# Edits to a minibinder against a deazaflavin-dependent oxidoreductase

The target was a nitroreductase family deazaflavin-dependent oxidoreductase from Chloroflexota.

Target sequence: MWYNPIIALILRSPLHGMLSSGIMVVTYIGRKSGRTISVPVSYVRDDEDGNVLWTTSLRKRTWWRNLRGEALVTLRLRGKNRPARAEALEDEDEVADALYYYLTLTPSFAKHFDVALDEEGEPVEEDLVRAAQKRVVVRFNLQ

Starting binder sequence: EKEEKRKKFRELYKRFIAALAELFKKKRRISADTIMDKLFKMLEEFQDITEDEDSVDEEEFIEFADIIAELYDFFKKILKERERRKRRR

This is the structural model for those sequences.
Amino acid sequence: MWYNPIIALILRSPLHGMLSSGIMVVTYIGRKSGRTISVPVSYVRDDEDGNVLWTTSLRKRTWWRNLRGEALVTLRLRGKNRPARAEALEDEDEVADALYYYLTLTPSFAKHFDVALDEEGEPVEEDLVRAAQKRVVVRFNLQ
Amino acid sequence: EKEEKRKKFRELYKRFIAALAELFKKKRRISADTIMDKLFKMLEEFQDITEDEDSVDEEEFIEFADIIAELYDFFKKILKERERRKRRR
């Protein structure tokens, strides 16, 4: 068993309640192979509907394509498996809106999307439009 | 295939921990942006490893994901405090 001071500190921390953002694992059935596939993703939780989670991916990646037209998935959230329906959103306007929301809750990720923040910390609109050309979003609805 | 993916995950994890350790060793004041950059890159490499249709050992994979999630939460708090300090300048 390996040990690292940072990991030891994190493992000793008390569990936090529901956070608006985090990292989870999405498990789905690959449409090509029929096999179970797991992928780790960052997410934000919708603040108006606590059963809705959002994530994003580069369009060039293949995993999200298995979620076109809705798919049943299992989400590993804070150590618990939760069933959910997943839907990939590819429309650039819908993606830009979702990325705006995503970055208001996780501004530190803005540079990874090539999106600048203005002086008030808001994502710059022109950058969001460009990011939406390179990314999709996936919406999850917890069952 | 399964063993190869586990080796890739372990190597990725070792590289990430080593990078963090070097940052703590060399710099007394670590930028939260630097940590978040490394976390994001690690997440992308995990996604690259899982791009084919073979699954990895779910138990070990989830353990790594849980550790990453805890690190994300920890450094998110650091970034939130940094934003408060910016407003007071």

All structures and binding effects reported here were predicted by computation, and none was measured.

## M36S/E58T

M36S/E58T gave no appreciable change in predicted binding, and the starting design remained the incumbent. Binder M36 had rested against target S108, whereas the shorter serine only grazed target H112. T58 added a hydrogen bond to the backbone of target T36, so a loss and a gain may have cancelled.

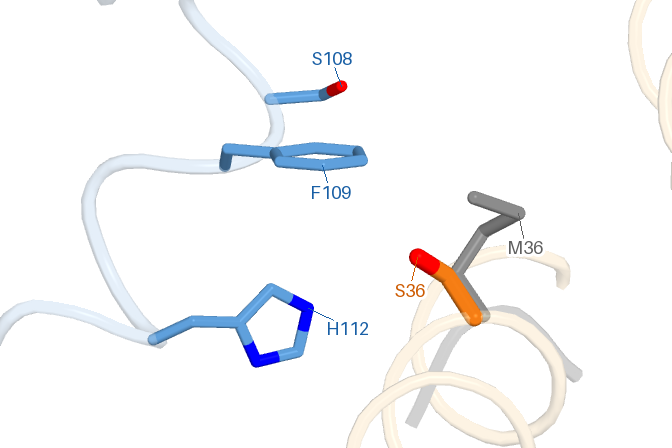
M36S near target S108, F109 and H112, with the old side chain in gray, the new one in orange and target residues in blue. Dashes in these pictures mark polar contacts in a single prediction; the text counts only contacts that most of the models share.

## K77M

For K77M, the prediction was essentially no difference, and the edit was not kept. The lysine had hydrogen-bonded to target H16, while methionine lay against target L15 and L19. A polar contact was apparently exchanged for hydrophobic contacts of similar value.

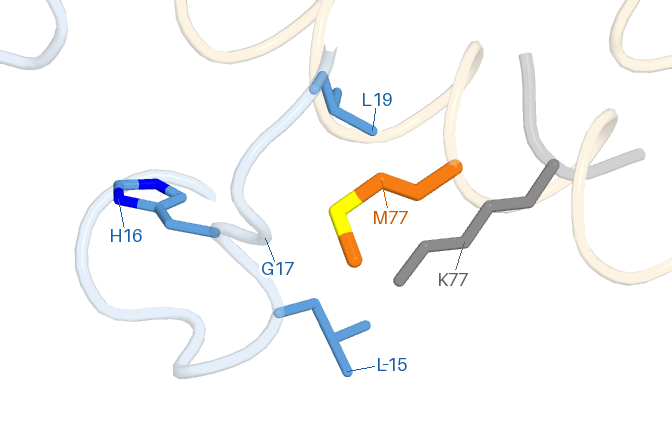
K77M beside target L15, H16 and L19.

## E58D/K77Y

With E58D/K77Y, the binder was predicted to hold the target about as firmly, so the incumbent stood. Neither acid at binder position 58 made a lasting contact. The tyrosine gave up target H16 for L15, again suggesting that the lysine's hydrogen bond was dispensable.

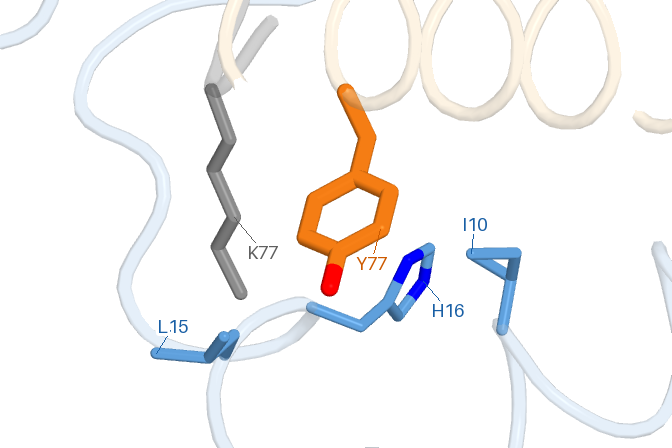
K77Y with target I10, L15 and H16.

## D33Y/I62D

The computed effect of D33Y/I62D was a decrease in binding, and the pair was discarded. In the incumbent, D33 had only brushed target K111, while I62 lay against target R76. The variant could not be placed reliably on the target, leaving it unclear whether the bulky tyrosine or the loss of isoleucine's nonpolar surface was responsible.

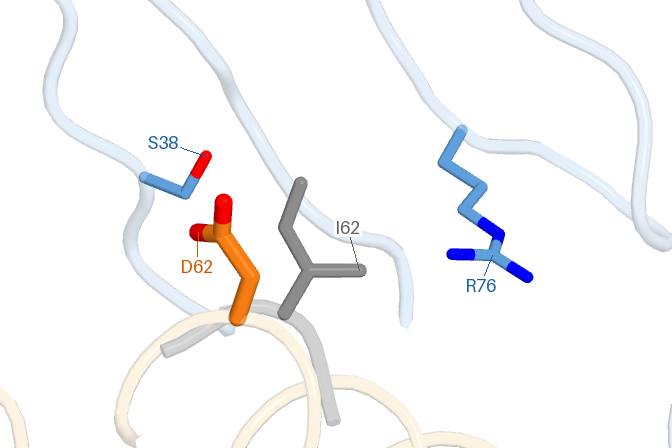
I62D with target S38 and R76.

## E51K/L71E

For predicted binding, E51K/L71E was harmful and was rejected. Binder E51 had touched target R61 and hydrogen-bonded to T62, and binder L71 had contacted target I10. No dependable bound structure emerged. A lysine beside an arginine and a carboxylate beside an isoleucine were both plausible liabilities.

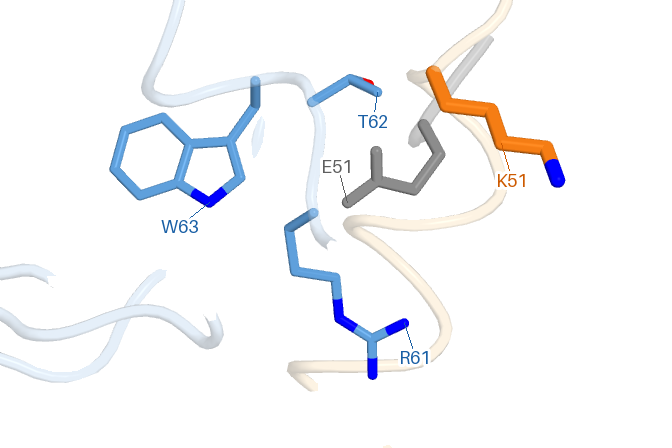
E51K near target R61, T62 and W63.

## M36L/A69L

M36L/A69L gave a worse predicted binder, and the incumbent was retained. Binder M36 had contacted target S108, and binder A69 had sat against target I23. Leucine may have been too large for the alanine's space, but the variant's placement was uncertain and neither edit was tested alone.

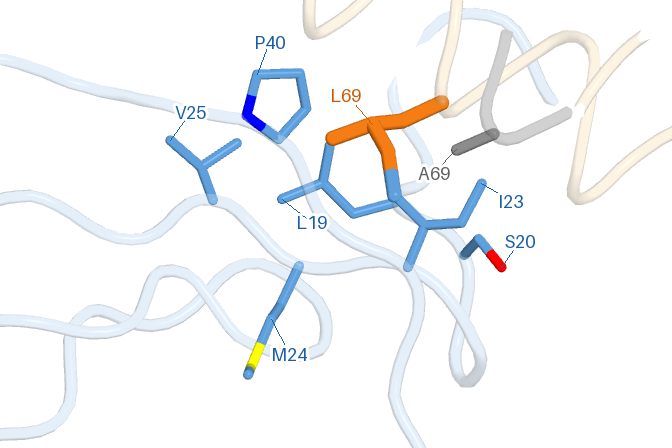
A69L among target L19, I23, V25 and P40.

## T50A/F61Y

For T50A/F61Y, the predicted outcome was little or no difference, and neither edit was retained. Binder F61 had touched target S38; tyrosine hydrogen-bonded to that residue's backbone and also reached target V39 and P40. A50 settled on target V39, which the threonine had only skimmed. Losses elsewhere, including contacts between binder E51 and target R61 and T62, may have offset these gains.

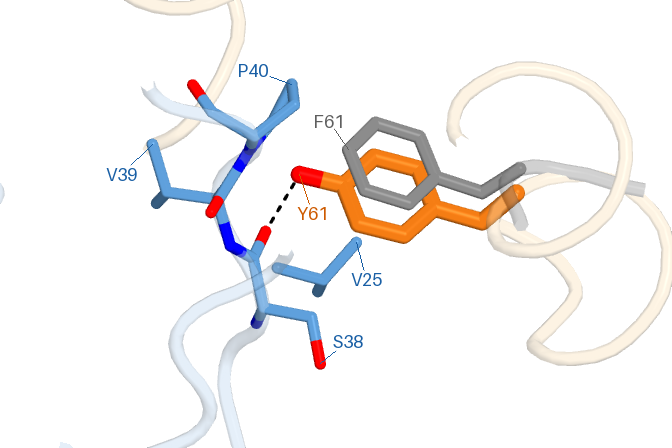
F61Y against target V25, S38, V39 and P40.

## F61V

With F61V, the binder was predicted to hold the target far more firmly, and this variant became the incumbent. Where phenylalanine in the binder's third helix had met only target S38, valine fitted against V25, S38 and P40 on the target's strands. Binder T50 and E58 also gained contacts with target P40 and S38, respectively. The compact, branched side chain probably let the helices seat better than either aromatic ring had.

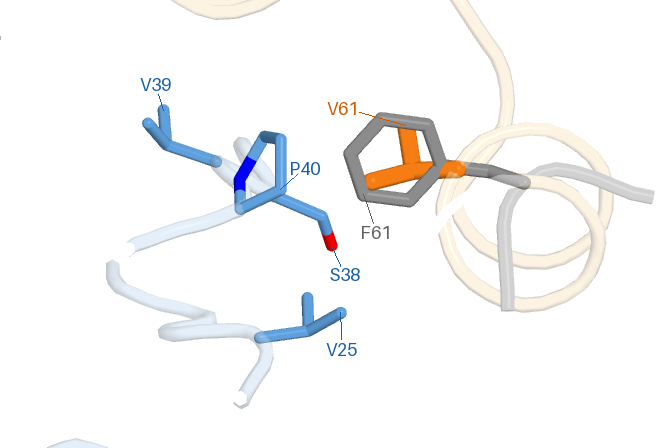
F61V against target V25, S38, V39 and P40.

## D37S

The predicted change for D37S was a decrease in binding, so the aspartate stayed. It had lain against target K111 and H112 and hydrogen-bonded to the histidine. Serine preserved hydrogen bonding to H112 but lost the packing, suggesting that aspartate's size and its negative charge near the lysine mattered.

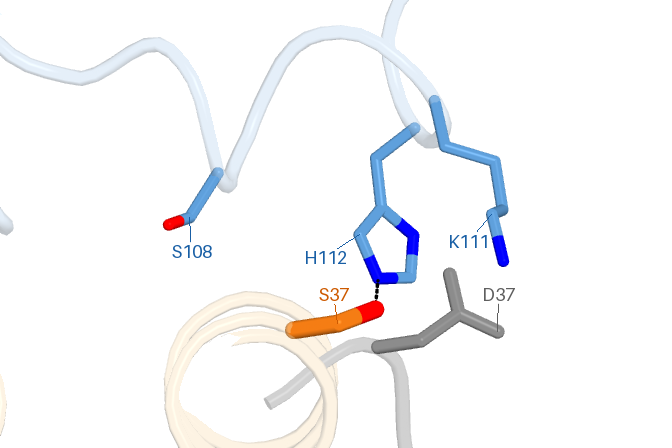
D37S beside target S108, K111 and H112.

## L39Q

L39Q was detrimental to modelled binding, and the variant was set aside. Binder L39 had made no persistent contact, whereas glutamine reached target I23. The binder shifted, however, and its L43 lost contact with target V41. The rearrangement may have cost more than the new contact supplied.

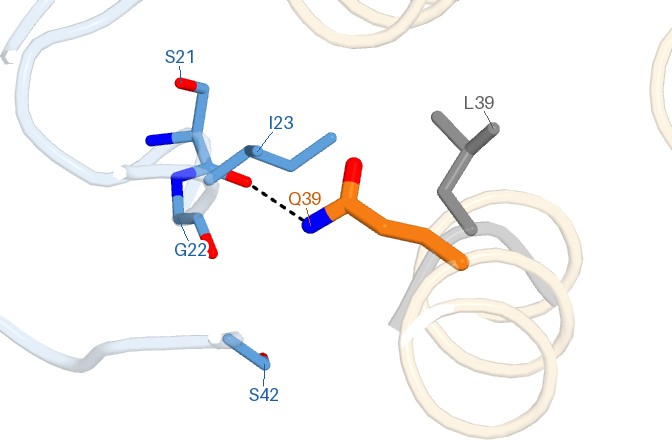
L39Q near target G22, I23 and S42, with the old binder superimposed on the new pose.

## K77E

K77E produced a weaker binder in the prediction and was dropped. In this incumbent K77 had no stable partner, while glutamate lay against target L15. A carboxylate may have suited that hydrophobic neighbor less than methionine or tyrosine had. Farther away, binder E51 lost packing with target T62 and a hydrogen bond to the backbone of target W63.

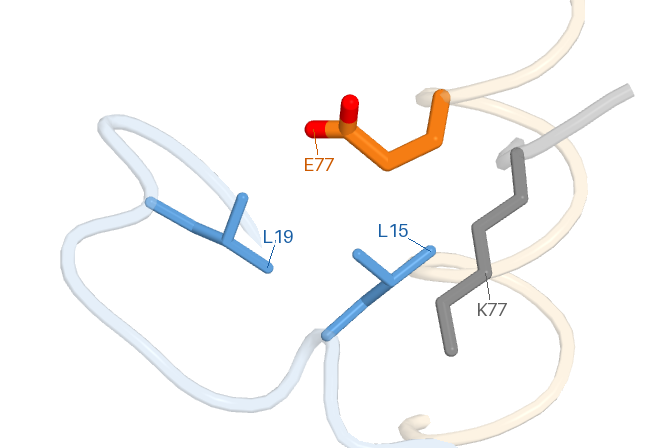
K77E with target L15 and L19.

## L39Q/E51D

For L39Q/E51D, the prediction was better binding, and both edits joined F61V in the incumbent. Unlike the leucine, Q39 touched target I23 and hydrogen-bonded to target S42 and the G22 backbone. D51 kept the glutamate's hydrogen bonds to target T62 and W63 and added one through its own backbone to T62. The binder shifted, bringing its A32 and I35 onto target M18.

Because L39Q alone had been unfavorable, E51D evidently made the difference in this context, perhaps because its shorter reach repositioned the second helix so that the glutamine found polar partners. Whether E51D would have helped alone was not tested.

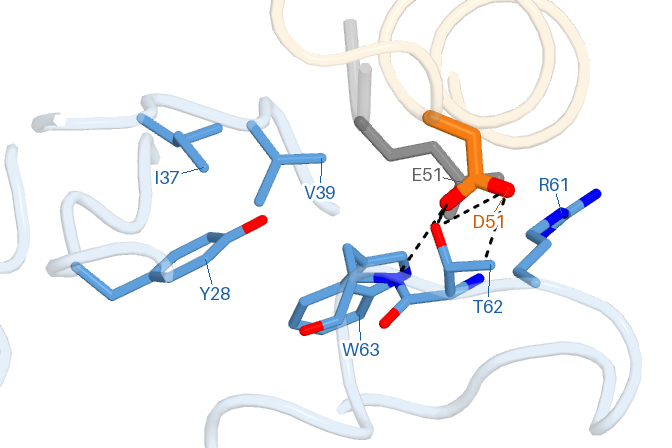
E51D beside target R61, T62 and W63.

## L43V/I62E

With L43V/I62E, the binder was expected to hold the target far less firmly, and the incumbent stood. Binder L43 had contacted target I23, P40, V41 and S42, but in a shifted complex valine kept only I23 and V41. E62 lost the isoleucine's contact with target R76 and formed no lasting salt bridge, despite the complementary charge. Binder Q39 also lost its bond to target S42.

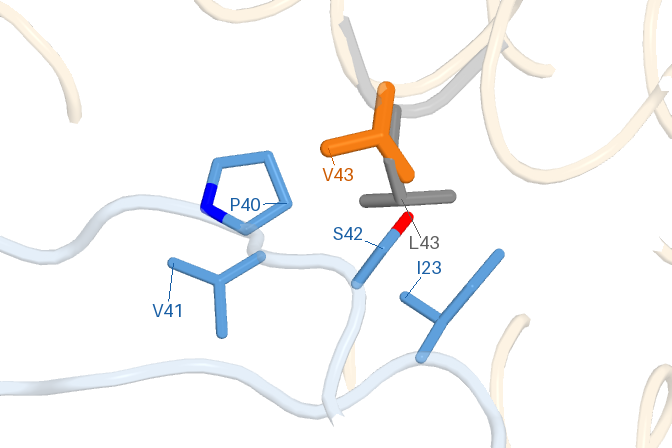
L43V with target I23, P40, V41 and S42.

## D48L/E53Q

The computed effect of D48L/E53Q was a large decrease in binding, and the pair was rejected. Leucine still touched target R61 but could not reproduce the aspartate's salt bridge. In the binder's loop, Q53 stayed against target I37 but lost the hydrogen bonds that E53 had made to target S33 and R35. Either loss of polar contacts could have contributed.

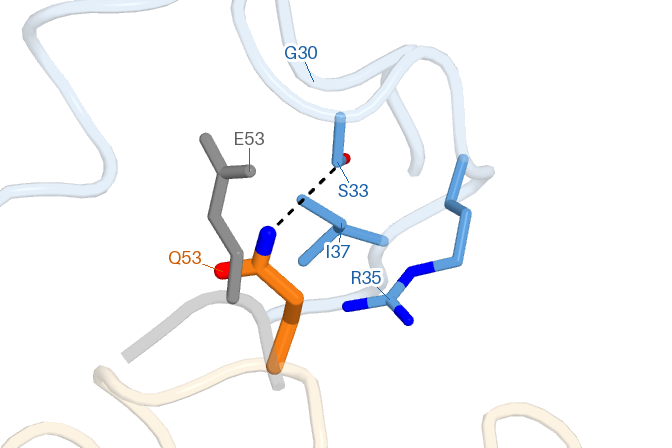
E53Q near target S33, R35 and I37.

## F40R/I68E

For predicted binding, F40R/I68E was severely harmful and was not carried forward. Binder F40 had nestled against target F109, H112 and F113, and binder I68 against target I23. The variant yielded no reliable complex. Both edits put charge where nonpolar side chains had packed, a likely cost that could not be divided between them.

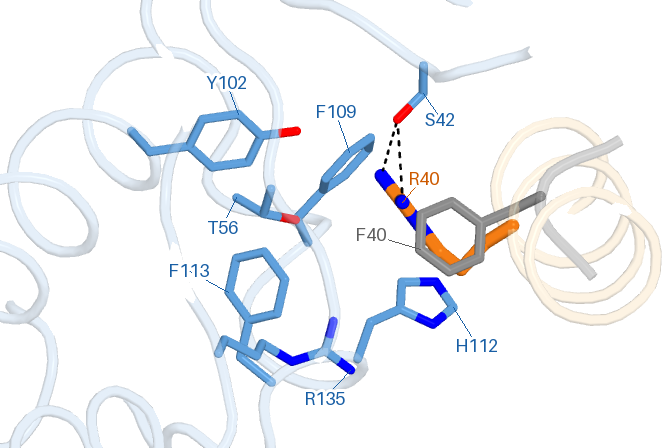
F40R among target Y102, F109, H112, F113 and R135.

## L43V/Q47N

L43V/Q47N gave a better predicted binder and became the incumbent. Valine this time retained the leucine's contacts with target I23, P40, V41 and S42. N47 kept the glutamine's hydrogen bond to target R61 and recovered one to the target P40 backbone, which had been lost with L39Q/E51D.

The two shorter side chains may have suited the repositioned helix, although neither could be credited alone. Since valine was tolerated here, the decline with L43V/I62E more probably arose from I62E or from that combination.

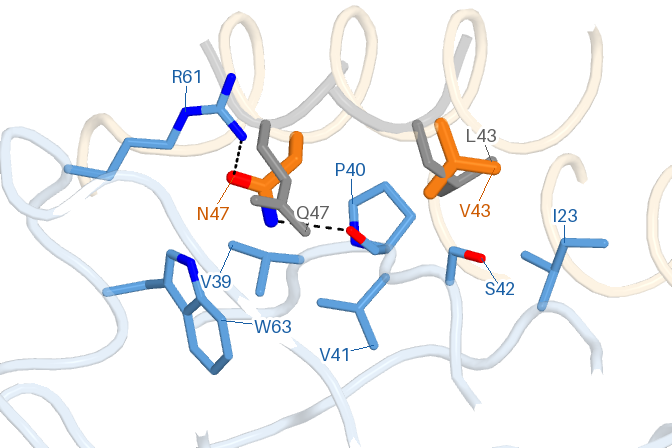
Q47N and L43V with target I23, P40, V41, S42 and R61.

## D37S

For D37S on the new incumbent, the prediction was far worse binding, and aspartate was again retained. Serine still hydrogen-bonded to target H112 but gave up packing and a salt bridge with target K111. Nearby, binder A32 and D33 lost their contacts with target P14. Both tests of this edit suggested that D37 secured this end of the second helix in a way that hydrogen bonding alone could not.

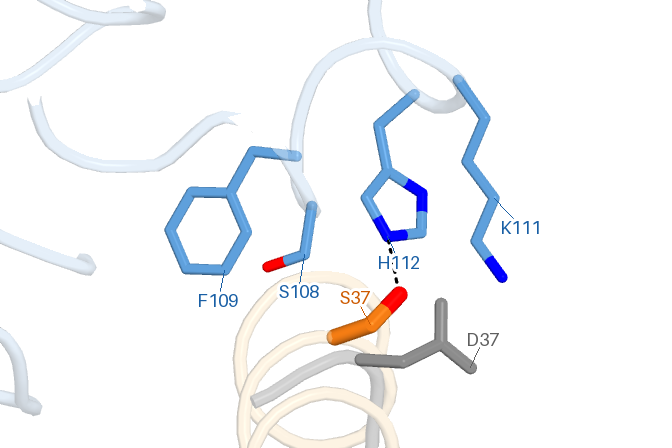
D37S with target S108, F109, K111 and H112.

## D54P/A69Q

With D54P/A69Q, the modelled binder held the target less firmly, and the edits were discarded. Proline lay against target R35 and I37 but forfeited the aspartate's salt bridge to R35. Q69 packed against target I23 and bonded to its backbone, where alanine had made only glancing contact, while binder Q39 lost its bond to neighboring target G22. The added contacts apparently did not repay those lost.

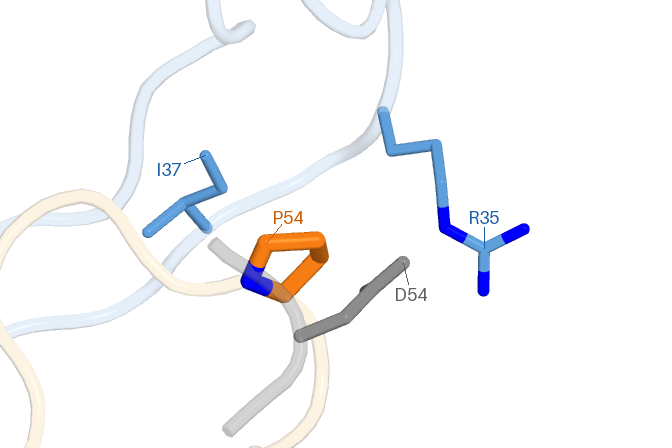
D54P beside target R35 and I37.

## M36E/D48E

The predicted change for M36E/D48E was a decrease in binding, leaving the incumbent in place. Binder M36 by now lay among target G17, M18, T106, S108 and F109, a patch that glutamate scarcely engaged. E48 added a salt bridge to target R61, which D48 only packed against in this incumbent. The lost methionine packing, accompanied by the separation of binder A32 from target P14 and M18, was therefore the likelier cause.

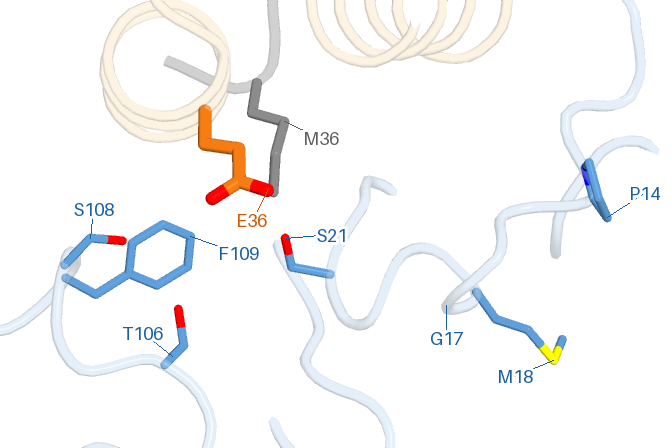
M36E among target G17, M18, T106, S108 and F109.

## L39Q/L43V/Q47N/E51D/F61V and the target's preferences

The best design overall carried L39Q/L43V/Q47N/E51D/F61V. It was predicted to bind far better than the starting design, and its interface was modelled with confidence.

Final binder sequence: EKEEKRKKFRELYKRFIAALAELFKKKRRISADTIMDKQFKMVEEFNDITDDEDSVDEEEVIEFADIIAELYDFFKKILKERERRKRRR

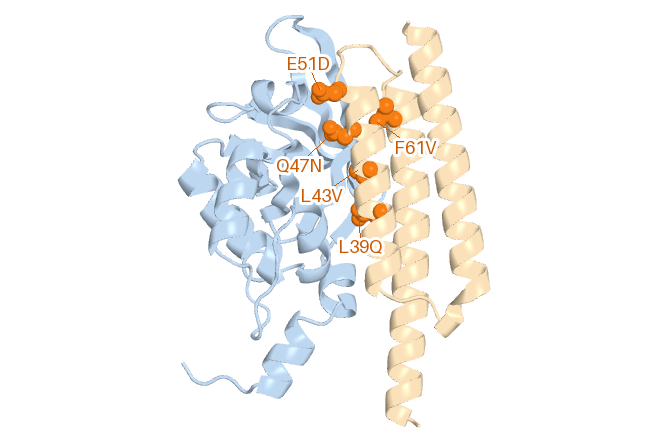
The final complex, with the target in pale blue, the binder in pale orange and side chains that differ from the start as orange spheres.

The predictions favored an interface carried by the binder's second and third helices, with compact side chains facing the target's strands. The clearest case was valine at binder position 61, against target V25, S38 and P40. Valine at 43 and asparagine at 47 were favored together, the first for packing and the second for hydrogen bonds to target R61 and the P40 backbone. Glutamine at binder position 39 was favored only alongside aspartate at 51, which bonded to the backbone of target T62 and W63.

Around these positions, the predictions favored keeping nonpolar packing and well-placed acids. Binder D37, beside target K111 and H112, had the most direct support. Evidence from paired edits also pointed to retaining the binder's aromatic F40 against target F109, H112 and F113, its hydrophobic I62 and I68, its small A69, and M36 once that residue was well packed. Similar evidence supported acids at binder positions 48, 53 and 54, facing target R61, S33 and R35, respectively.

The predictions did not favor adding charge freely: every variant that placed a charged residue at hydrophobic binder position 36, 40, 62, 68 or 71 fared worse, although each carried a second edit. Serine at 37 and glutamate at 77 were unfavorable on their own. Across the series, a new contact was a poor guide to predicted binding unless the surrounding packing and polar contacts were also taken into account.